The target is the Mlr0480 protein from Hyphomicrobiales: MKPHVRAAVAAIALSHSSGRNVSSVYSYSELKYVNIDASVQGNVVDAYDYNNSCHIDGTLPSLYHYGQNSHIDLQPQSGGQYDGYDYGSNSHFELTVSGNSAELYDYGEGGFFSFST

The starting design is a 64-residue minibinder: SLAEQDAALQAEYNRLYRRKRDVRDRSRAAGGRDPVLKAQLADVLDRLTDVFHALFDVREARRQ

Here is the predicted structure of the unmutated complex.
Amino acid sequence: MKPHVRAAVAAIALSHSSGRNVSSVYSYSELKYVNIDASVQGNVVDAYDYNNSCHIDGTLPSLYHYGQNSHIDLQPQSGGQYDGYDYGSNSHFELTVSGNSAELYDYGEGGFFSFST
Amino acid sequence: SLAEQDAALQAEYNRLYRRKRDVRDRSRAAGGRDPVLKAQLADVLDRLTDVFHALFDVREARRQ
């Protein structure tokens, strides 16, 4: 997955899990804040990535990323867990949300990526 | 029917997701270098890819 796509799905999962809007996430792998507005009402997602000037929207688990012009599946599971597939990079991923933190495993890159709000 | 196909694919997804989690956890407990567990993980991910694409198609057809 591209770094900005990882940050976007992390922001959406953090918003979905908390029921609150997210305005940015800190990327521990990039050592910077990523400015992403994520609003999730039930399973209806409306997000905007200010760093890349692109929308992400849909109804979970089905999302569309307008920056990469491809779908993303983000399936909520139990206990703050999410199972995902990025059609843009043909990569499986997993997210675990705990409080204000998200940890993503990217099967395409073969590594963990951590985010916080 | 599309509804029956959706339900069957969702059940298959749930089974494969549990298997993925199990194989992944066992692979990590073994240090991530067990070739049998890595091959099993790659296989379940390939099957999950097929299920995701099939679910996408069924759900698009149901919206029409």

The site lies mostly on the target's strands. Binder helix 1 faces an acidic patch formed by Asp83 and Glu94, while helix 2 lies across the rings of His71, Tyr85 and His92 and two loop residues, Tyr87 and Tyr107. Every residue numbered above 64 here is the target's. All structures and binding changes are computed predictions, and none has been confirmed by measurement. Each design is made from the best one so far, called the parent.

If Arg21 to Tyr and Phe52 to Ile are tested together, they are expected to come out ahead of the starting design. Arg21 hydrogen bonds to target Gln81, whereas Tyr21 rests against Asp83 and hydrogen bonds to it. The smaller Ile52 still touches Tyr85 and Tyr87 but gives up Asp73 and His92, and binder Tyr13 loses its hydrogen bonds to the target. The new hold on Asp83 may outweigh these losses, though neither edit is isolated. Both carry forward.

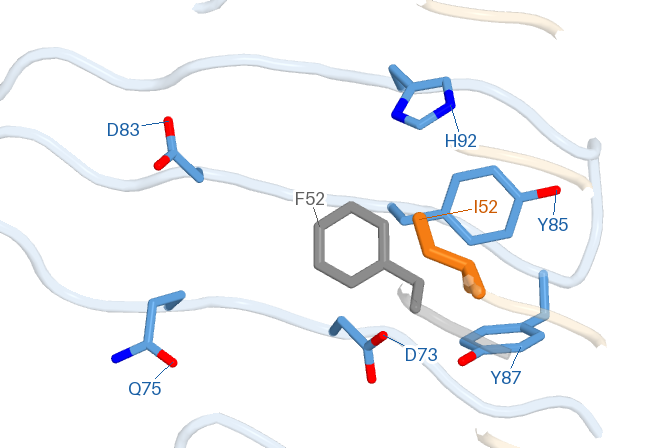
Phe52 to Ile, with the old side chain in gray, the new one in orange, and target residues including Tyr85, Tyr87 and His92 in blue. Throughout, dashed lines are the polar contacts of just the one model drawn; a bond that most other predictions lack is treated as absent in the text.

Tyr21 to Asn and Leu45 to Glu, applied to this parent, are predicted to yield a much looser binder. No reliable pose emerges, so only the old contacts offer clues. Asparagine may be too short to reach target Asp83, and glutamate puts a charge where leucine lies against His92 and Tyr107.

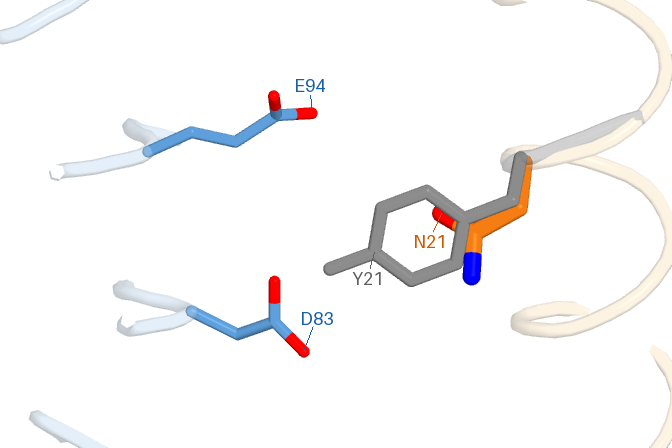
Tyr21 to Asn, overlaid on the parent's pose near target Asp83 and Glu94.

If the binder is given Arg28 to Lys, it is predicted to bind worse. Arg28 only grazes target Glu94, Tyr105, Tyr107 and Phe112, and lysine makes no lasting contact. Since the charge is unchanged, arginine's reach or its flat guanidinium group probably matters.

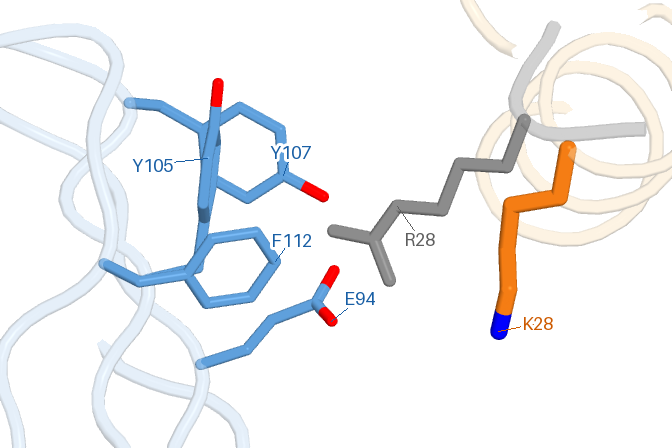
Arg28 to Lys, with target Glu94, Tyr105, Tyr107 and Phe112.

The next edits are Lys20 to Phe and Ile52 to Val. The predicted hold on the target is much looser. Phenylalanine cannot make lysine's salt bridges to target Asp83 and Glu94, and valine offers Tyr85 and Tyr87 one carbon fewer. The binder's placement is uncertain, and this design alone cannot separate the two edits.

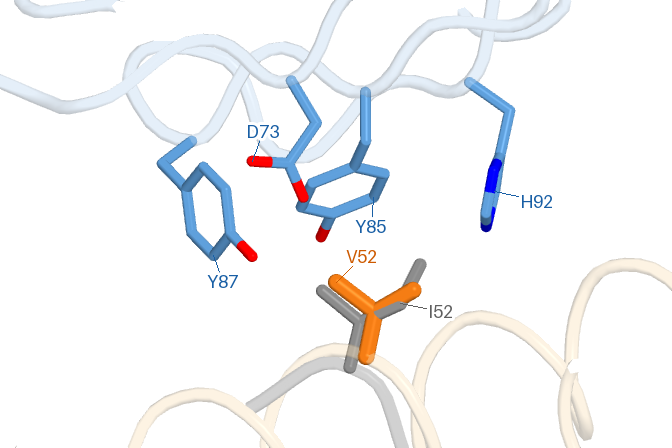
Ile52 to Val, with target Asp73, Tyr85, Tyr87 and His92.

Tested together, Lys20 to Ser and Leu45 to His are expected to fall far behind the parent. The salt-bridging amine goes, and a polar ring replaces the leucine that fits against target His92 and Tyr107. Either could contribute, and there is no dependable structure to consult.

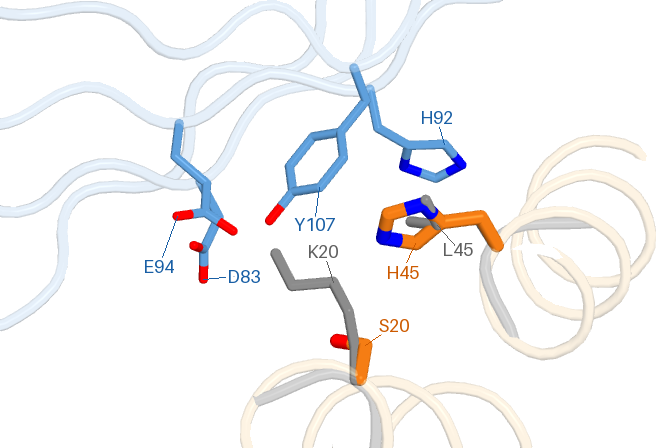
Lys20 to Ser and Leu45 to His, overlaid on the parent's pose with target Asp83, His92, Glu94 and Tyr107.

His53 to Ser, applied alone, yields a much looser binder in the prediction. In the parent, His53 lies against target Tyr85 and Tyr87 and hydrogen bonds to Tyr85. Serine is probably too small to do both jobs, and the design finds no convincing fit.

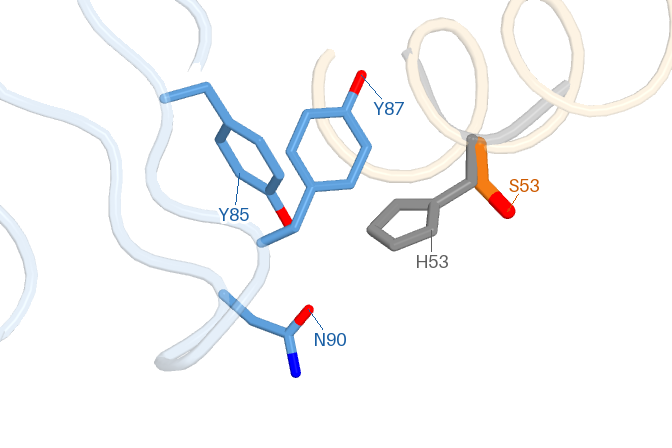
His53 to Ser, overlaid on the parent's pose near target Tyr85, Tyr87 and Asn90.

Given Tyr17 to Ala and Lys20 to Asn, the binder is predicted to bind far worse. Both original residues contact target Asp83, one by packing and one by charge. Shortening both may leave that patch poorly covered, although no clear pose shows it.

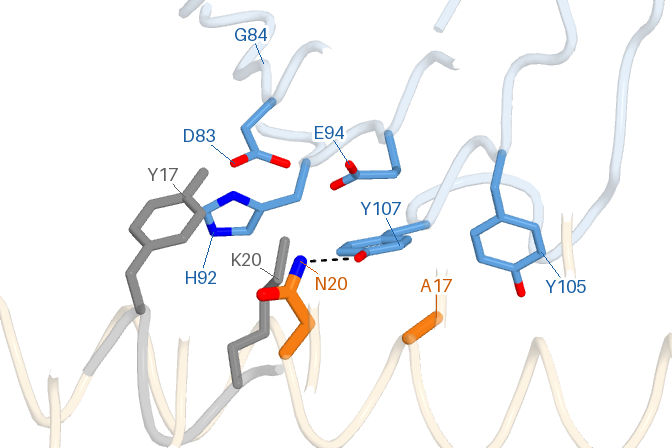
Tyr17 to Ala and Lys20 to Asn, with target residues including Asp83, Glu94 and Tyr107.

Now take Leu45 to Thr with His53 to Met. The expected hold is much weaker, with no settled binding mode. Threonine offers target His92 and Tyr107 less nonpolar surface, and methionine lacks the ring that histidine sets against Tyr85 and Tyr87, so helix 2 may lose support in two places.

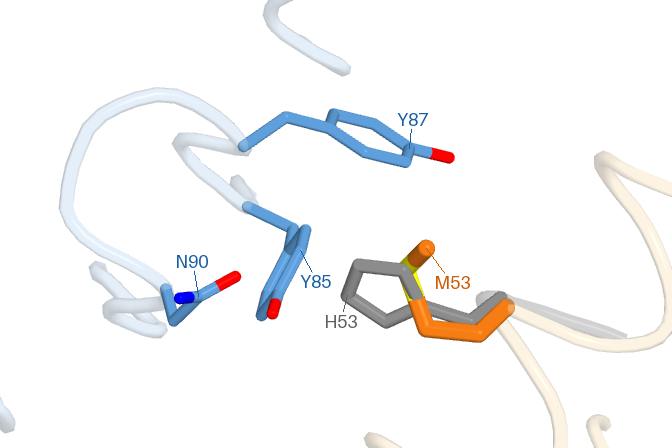
His53 to Met, overlaid on the parent's pose near target Tyr85, Tyr87 and Asn90.

If Lys20 to Phe is tested alone, it is expected to come out ahead of the parent. The salt bridges to target Asp83 and Glu94 give way to packing against Glu94 and Tyr107. Exposed salt bridges compete with water, so burying surface under a ring may be worth more. This also implicates Val52 in the earlier pairing, since nothing else distinguishes the two designs. Phe20 carries forward.

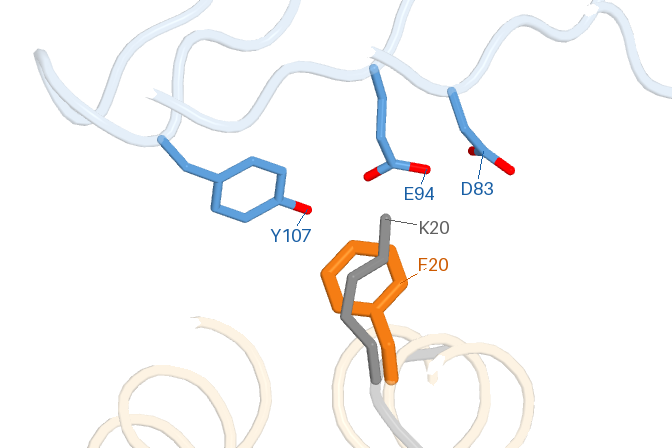
Lys20 to Phe, with target Asp83, Glu94 and Tyr107.

Tyr17 to Asn and Thr49 to Val, applied to the new parent, are predicted to loosen binding greatly. Thr49 sits against target Tyr85 and hydrogen bonds to His92, and valine copies its shape without the hydroxyl. Position 17 also loses the ring that covers Asp83. Both are plausible causes, but the modelled complex is unreliable.

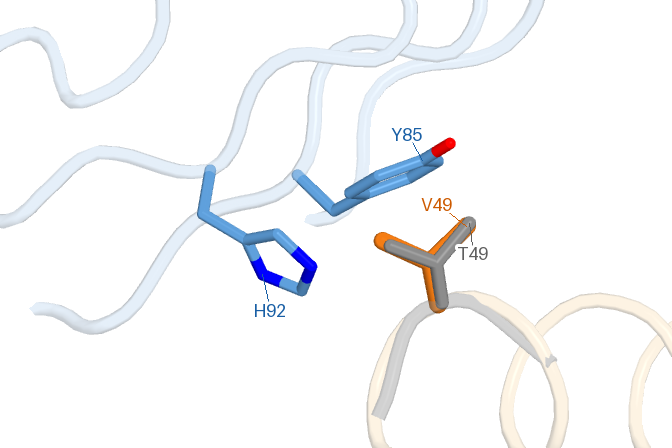
Thr49 to Val, overlaid on the parent's pose near target Tyr85 and His92.

With Thr49 to Ile and Phe56 to Thr, the binder is expected to bind much worse. The hydroxyl near target His92 goes again, along with the ring that rests on His71 and Tyr87. Either loss could explain why the design cannot be placed with confidence.

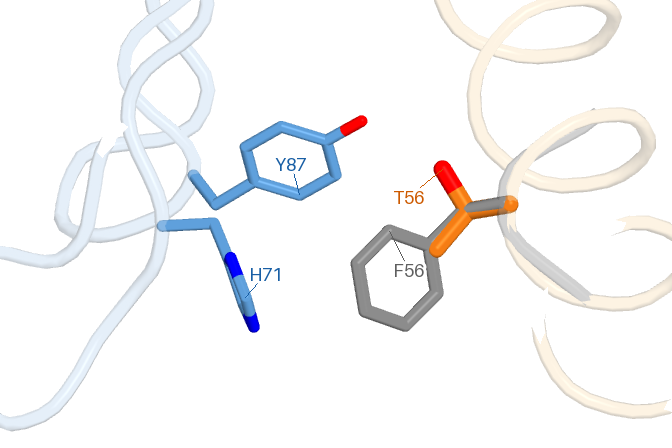
Phe56 to Thr, overlaid on the parent's pose near target His71 and Tyr87.

Another design combines Tyr17 to Asn with Leu45 to Ser. Its computed hold is far looser and its pose unresolved. Small polar groups replace the side chains covering target Asp83, His92 and Tyr107, which probably costs packing on both helices.

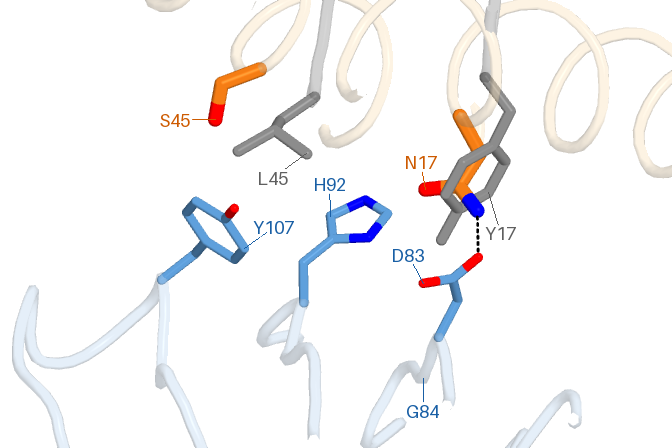
Tyr17 to Asn and Leu45 to Ser, with target Asp83, Gly84, His92 and Tyr107.

If Thr49 to Ser and Ile52 to Lys are tested, they are expected to trail the parent by a wide margin. Ser49 hydrogen bonds to target Tyr85 and His92, while Lys52 stays against Tyr85 and Tyr87 and adds a salt bridge to Asp73. Elsewhere, binder Leu48 gains packing on His92 and Tyr21 loses its packing on Asp83. These contacts hardly explain so large a drop, though partly burying a lysine may be costly.

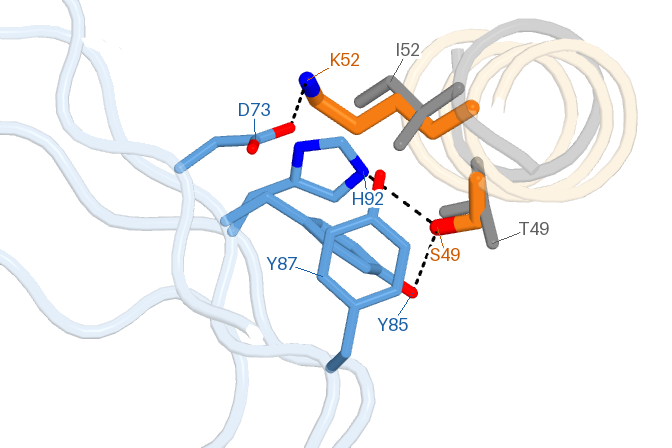
Thr49 to Ser and Ile52 to Lys, with target Asp73, Tyr85, Tyr87 and His92.

Applying Tyr21 to Ile and Leu48 to Ile yields a much weaker predicted binder with no trustworthy pose. Isoleucine cannot make tyrosine's hydrogen bond to target Asp83. Leu48 only brushes His92, but adding two beta-branched residues could also strain the helices.

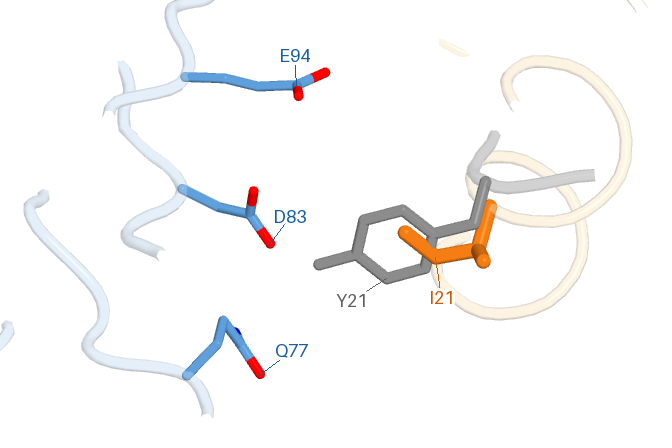
Tyr21 to Ile, with target Gln77, Asp83 and Glu94.

If the binder is given Phe56 to Met, it is expected to bind far worse. Methionine touches the same target residues, His71 and Tyr87, so the contacts alone do not explain it. A rigid, flat ring presumably fits those rings better than a flexible chain does.

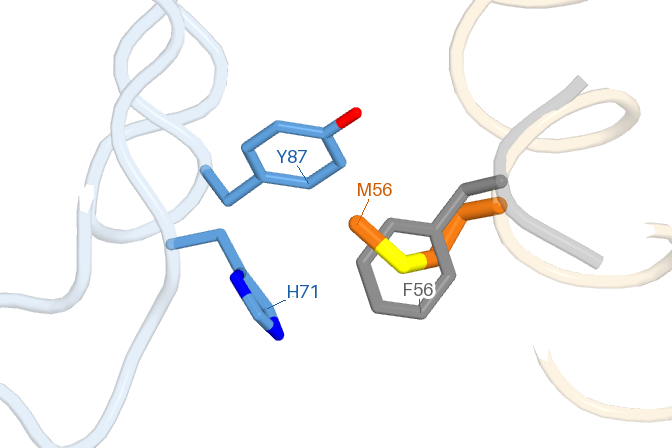
Phe56 to Met, with target His71 and Tyr87.

Next come Arg24 to Glu and Phe56 to Leu. The predicted hold is much looser, and the docking is uncertain. Arg24 forms a salt bridge with target Glu94, which glutamate would be expected to repel, and position 56 again loses its aromatic ring.

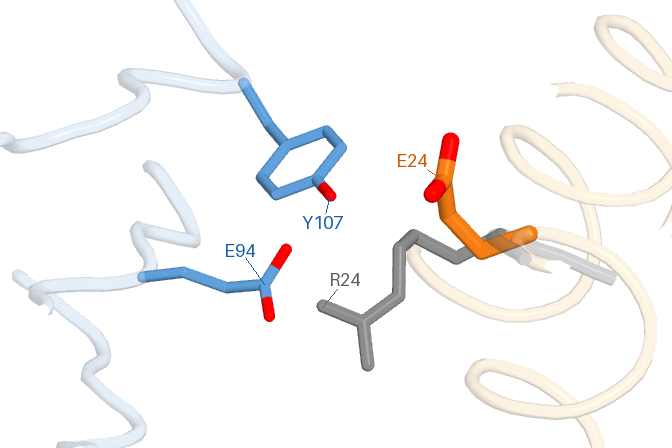
Arg24 to Glu, overlaid on the parent's pose near target Glu94 and Tyr107.

Tested as a pair, Tyr21 to Phe and Ile52 to Phe are expected to land far behind the parent. Position 21 loses the hydroxyl available to target Asp83, and position 52 regains its original bulk beside Tyr85 and Tyr87. The starting design accommodates Phe52, which casts suspicion on the missing hydroxyl, but there is no firm pose or single edit to confirm that.

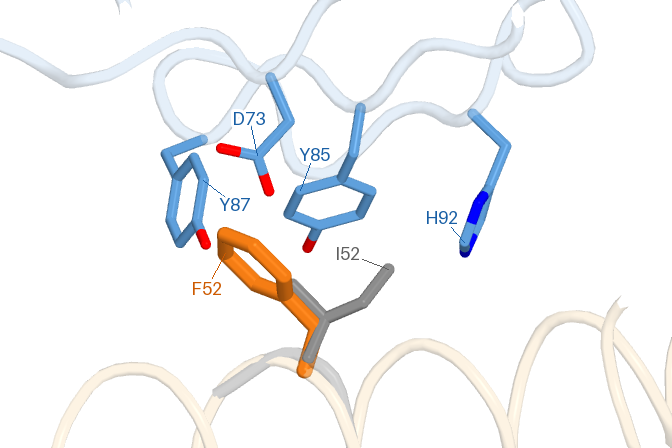
Ile52 to Phe, overlaid on the parent's pose with target Asp73, Tyr85, Tyr87 and His92.

Asn14 to Asp and Arg47 to Gln, applied together, are predicted to yield a tighter binder. Neither position touches the target consistently before or after, so contacts do not explain the gain. Both edits lower the binder's net charge, which might ease repulsion among its many arginines. Both carry forward.

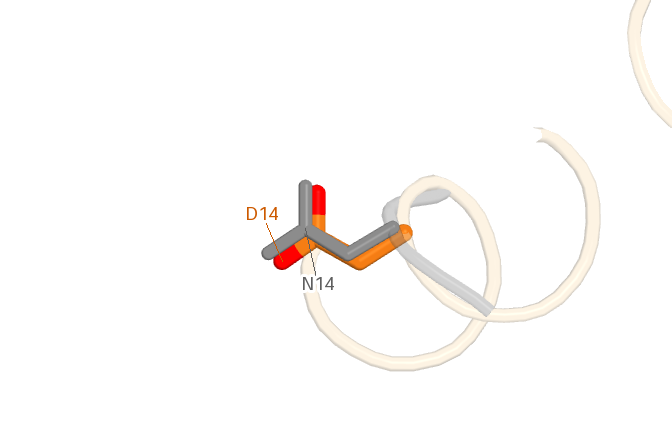
Asn14 to Asp, with no target residue close enough to draw.

Given Leu45 to Pro and Leu48 to Tyr, the binder is predicted to bind worse than this parent. Tyr48 now packs against target Tyr85, Asn90 and His92 and hydrogen bonds to His92, but Pro45 loses leucine's hold on His92 and only skims Tyr107 and Gly108. The binder shifts, perhaps because proline distorts helix 2. Its Tyr13 gains hydrogen bonds to Tyr85 and Asn90, while Tyr17, Phe20 and Tyr21 each lose a contact with the acidic patch.

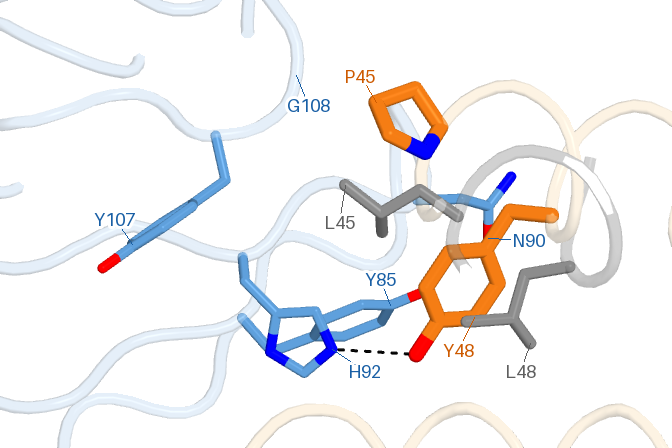
Leu45 to Pro and Leu48 to Tyr, with the parent overlaid on the new pose near target Tyr85, Asn90, His92 and Tyr107.

The best design overall carries Asn14 to Asp, Lys20 to Phe, Arg21 to Tyr, Arg47 to Gln and Phe52 to Ile. Its interface is modelled with confidence, and it is predicted to bind far better than the start: SLAEQDAALQAEYDRLYRRFYDVRDRSRAAGGRDPVLKAQLADVLDQLTDVIHALFDVREARRQ

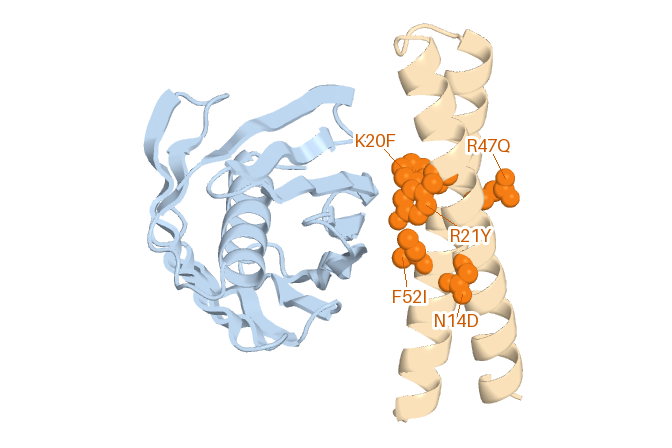
The whole final complex, with the target in pale blue, the binder in pale orange and the changed side chains as orange spheres.

On helix 1, the predictions favor a mix of rings and arginines over the target's acidic patch. Tyr17 and Tyr21 cover Asp83, with Tyr21 adding a hydrogen bond, Phe20 lies against Glu94 and Tyr107, and Arg24 and Arg28 form salt bridges with Glu94. On helix 2, they favor close packing on the target's rings with a few hydrogen bonds: aliphatic Leu45 on His92 and Tyr107, hydroxyl-bearing Thr49 at Tyr85 and His92, Ile52 and His53 on Tyr85 and Tyr87, and aromatic Phe56 on His71 and Tyr87.

The evidence is cleanest for binder positions 20, 28, 52, 53 and 56, since the others change only in pairs. The predictions argue against shrinking Ile52 or His53, taking the ring from position 56, or treating lysine as a substitute for Arg28. Less directly, they disfavor polar residues or proline at position 45, an acid facing Glu94, and new contacts gained at the expense of those on Asp83.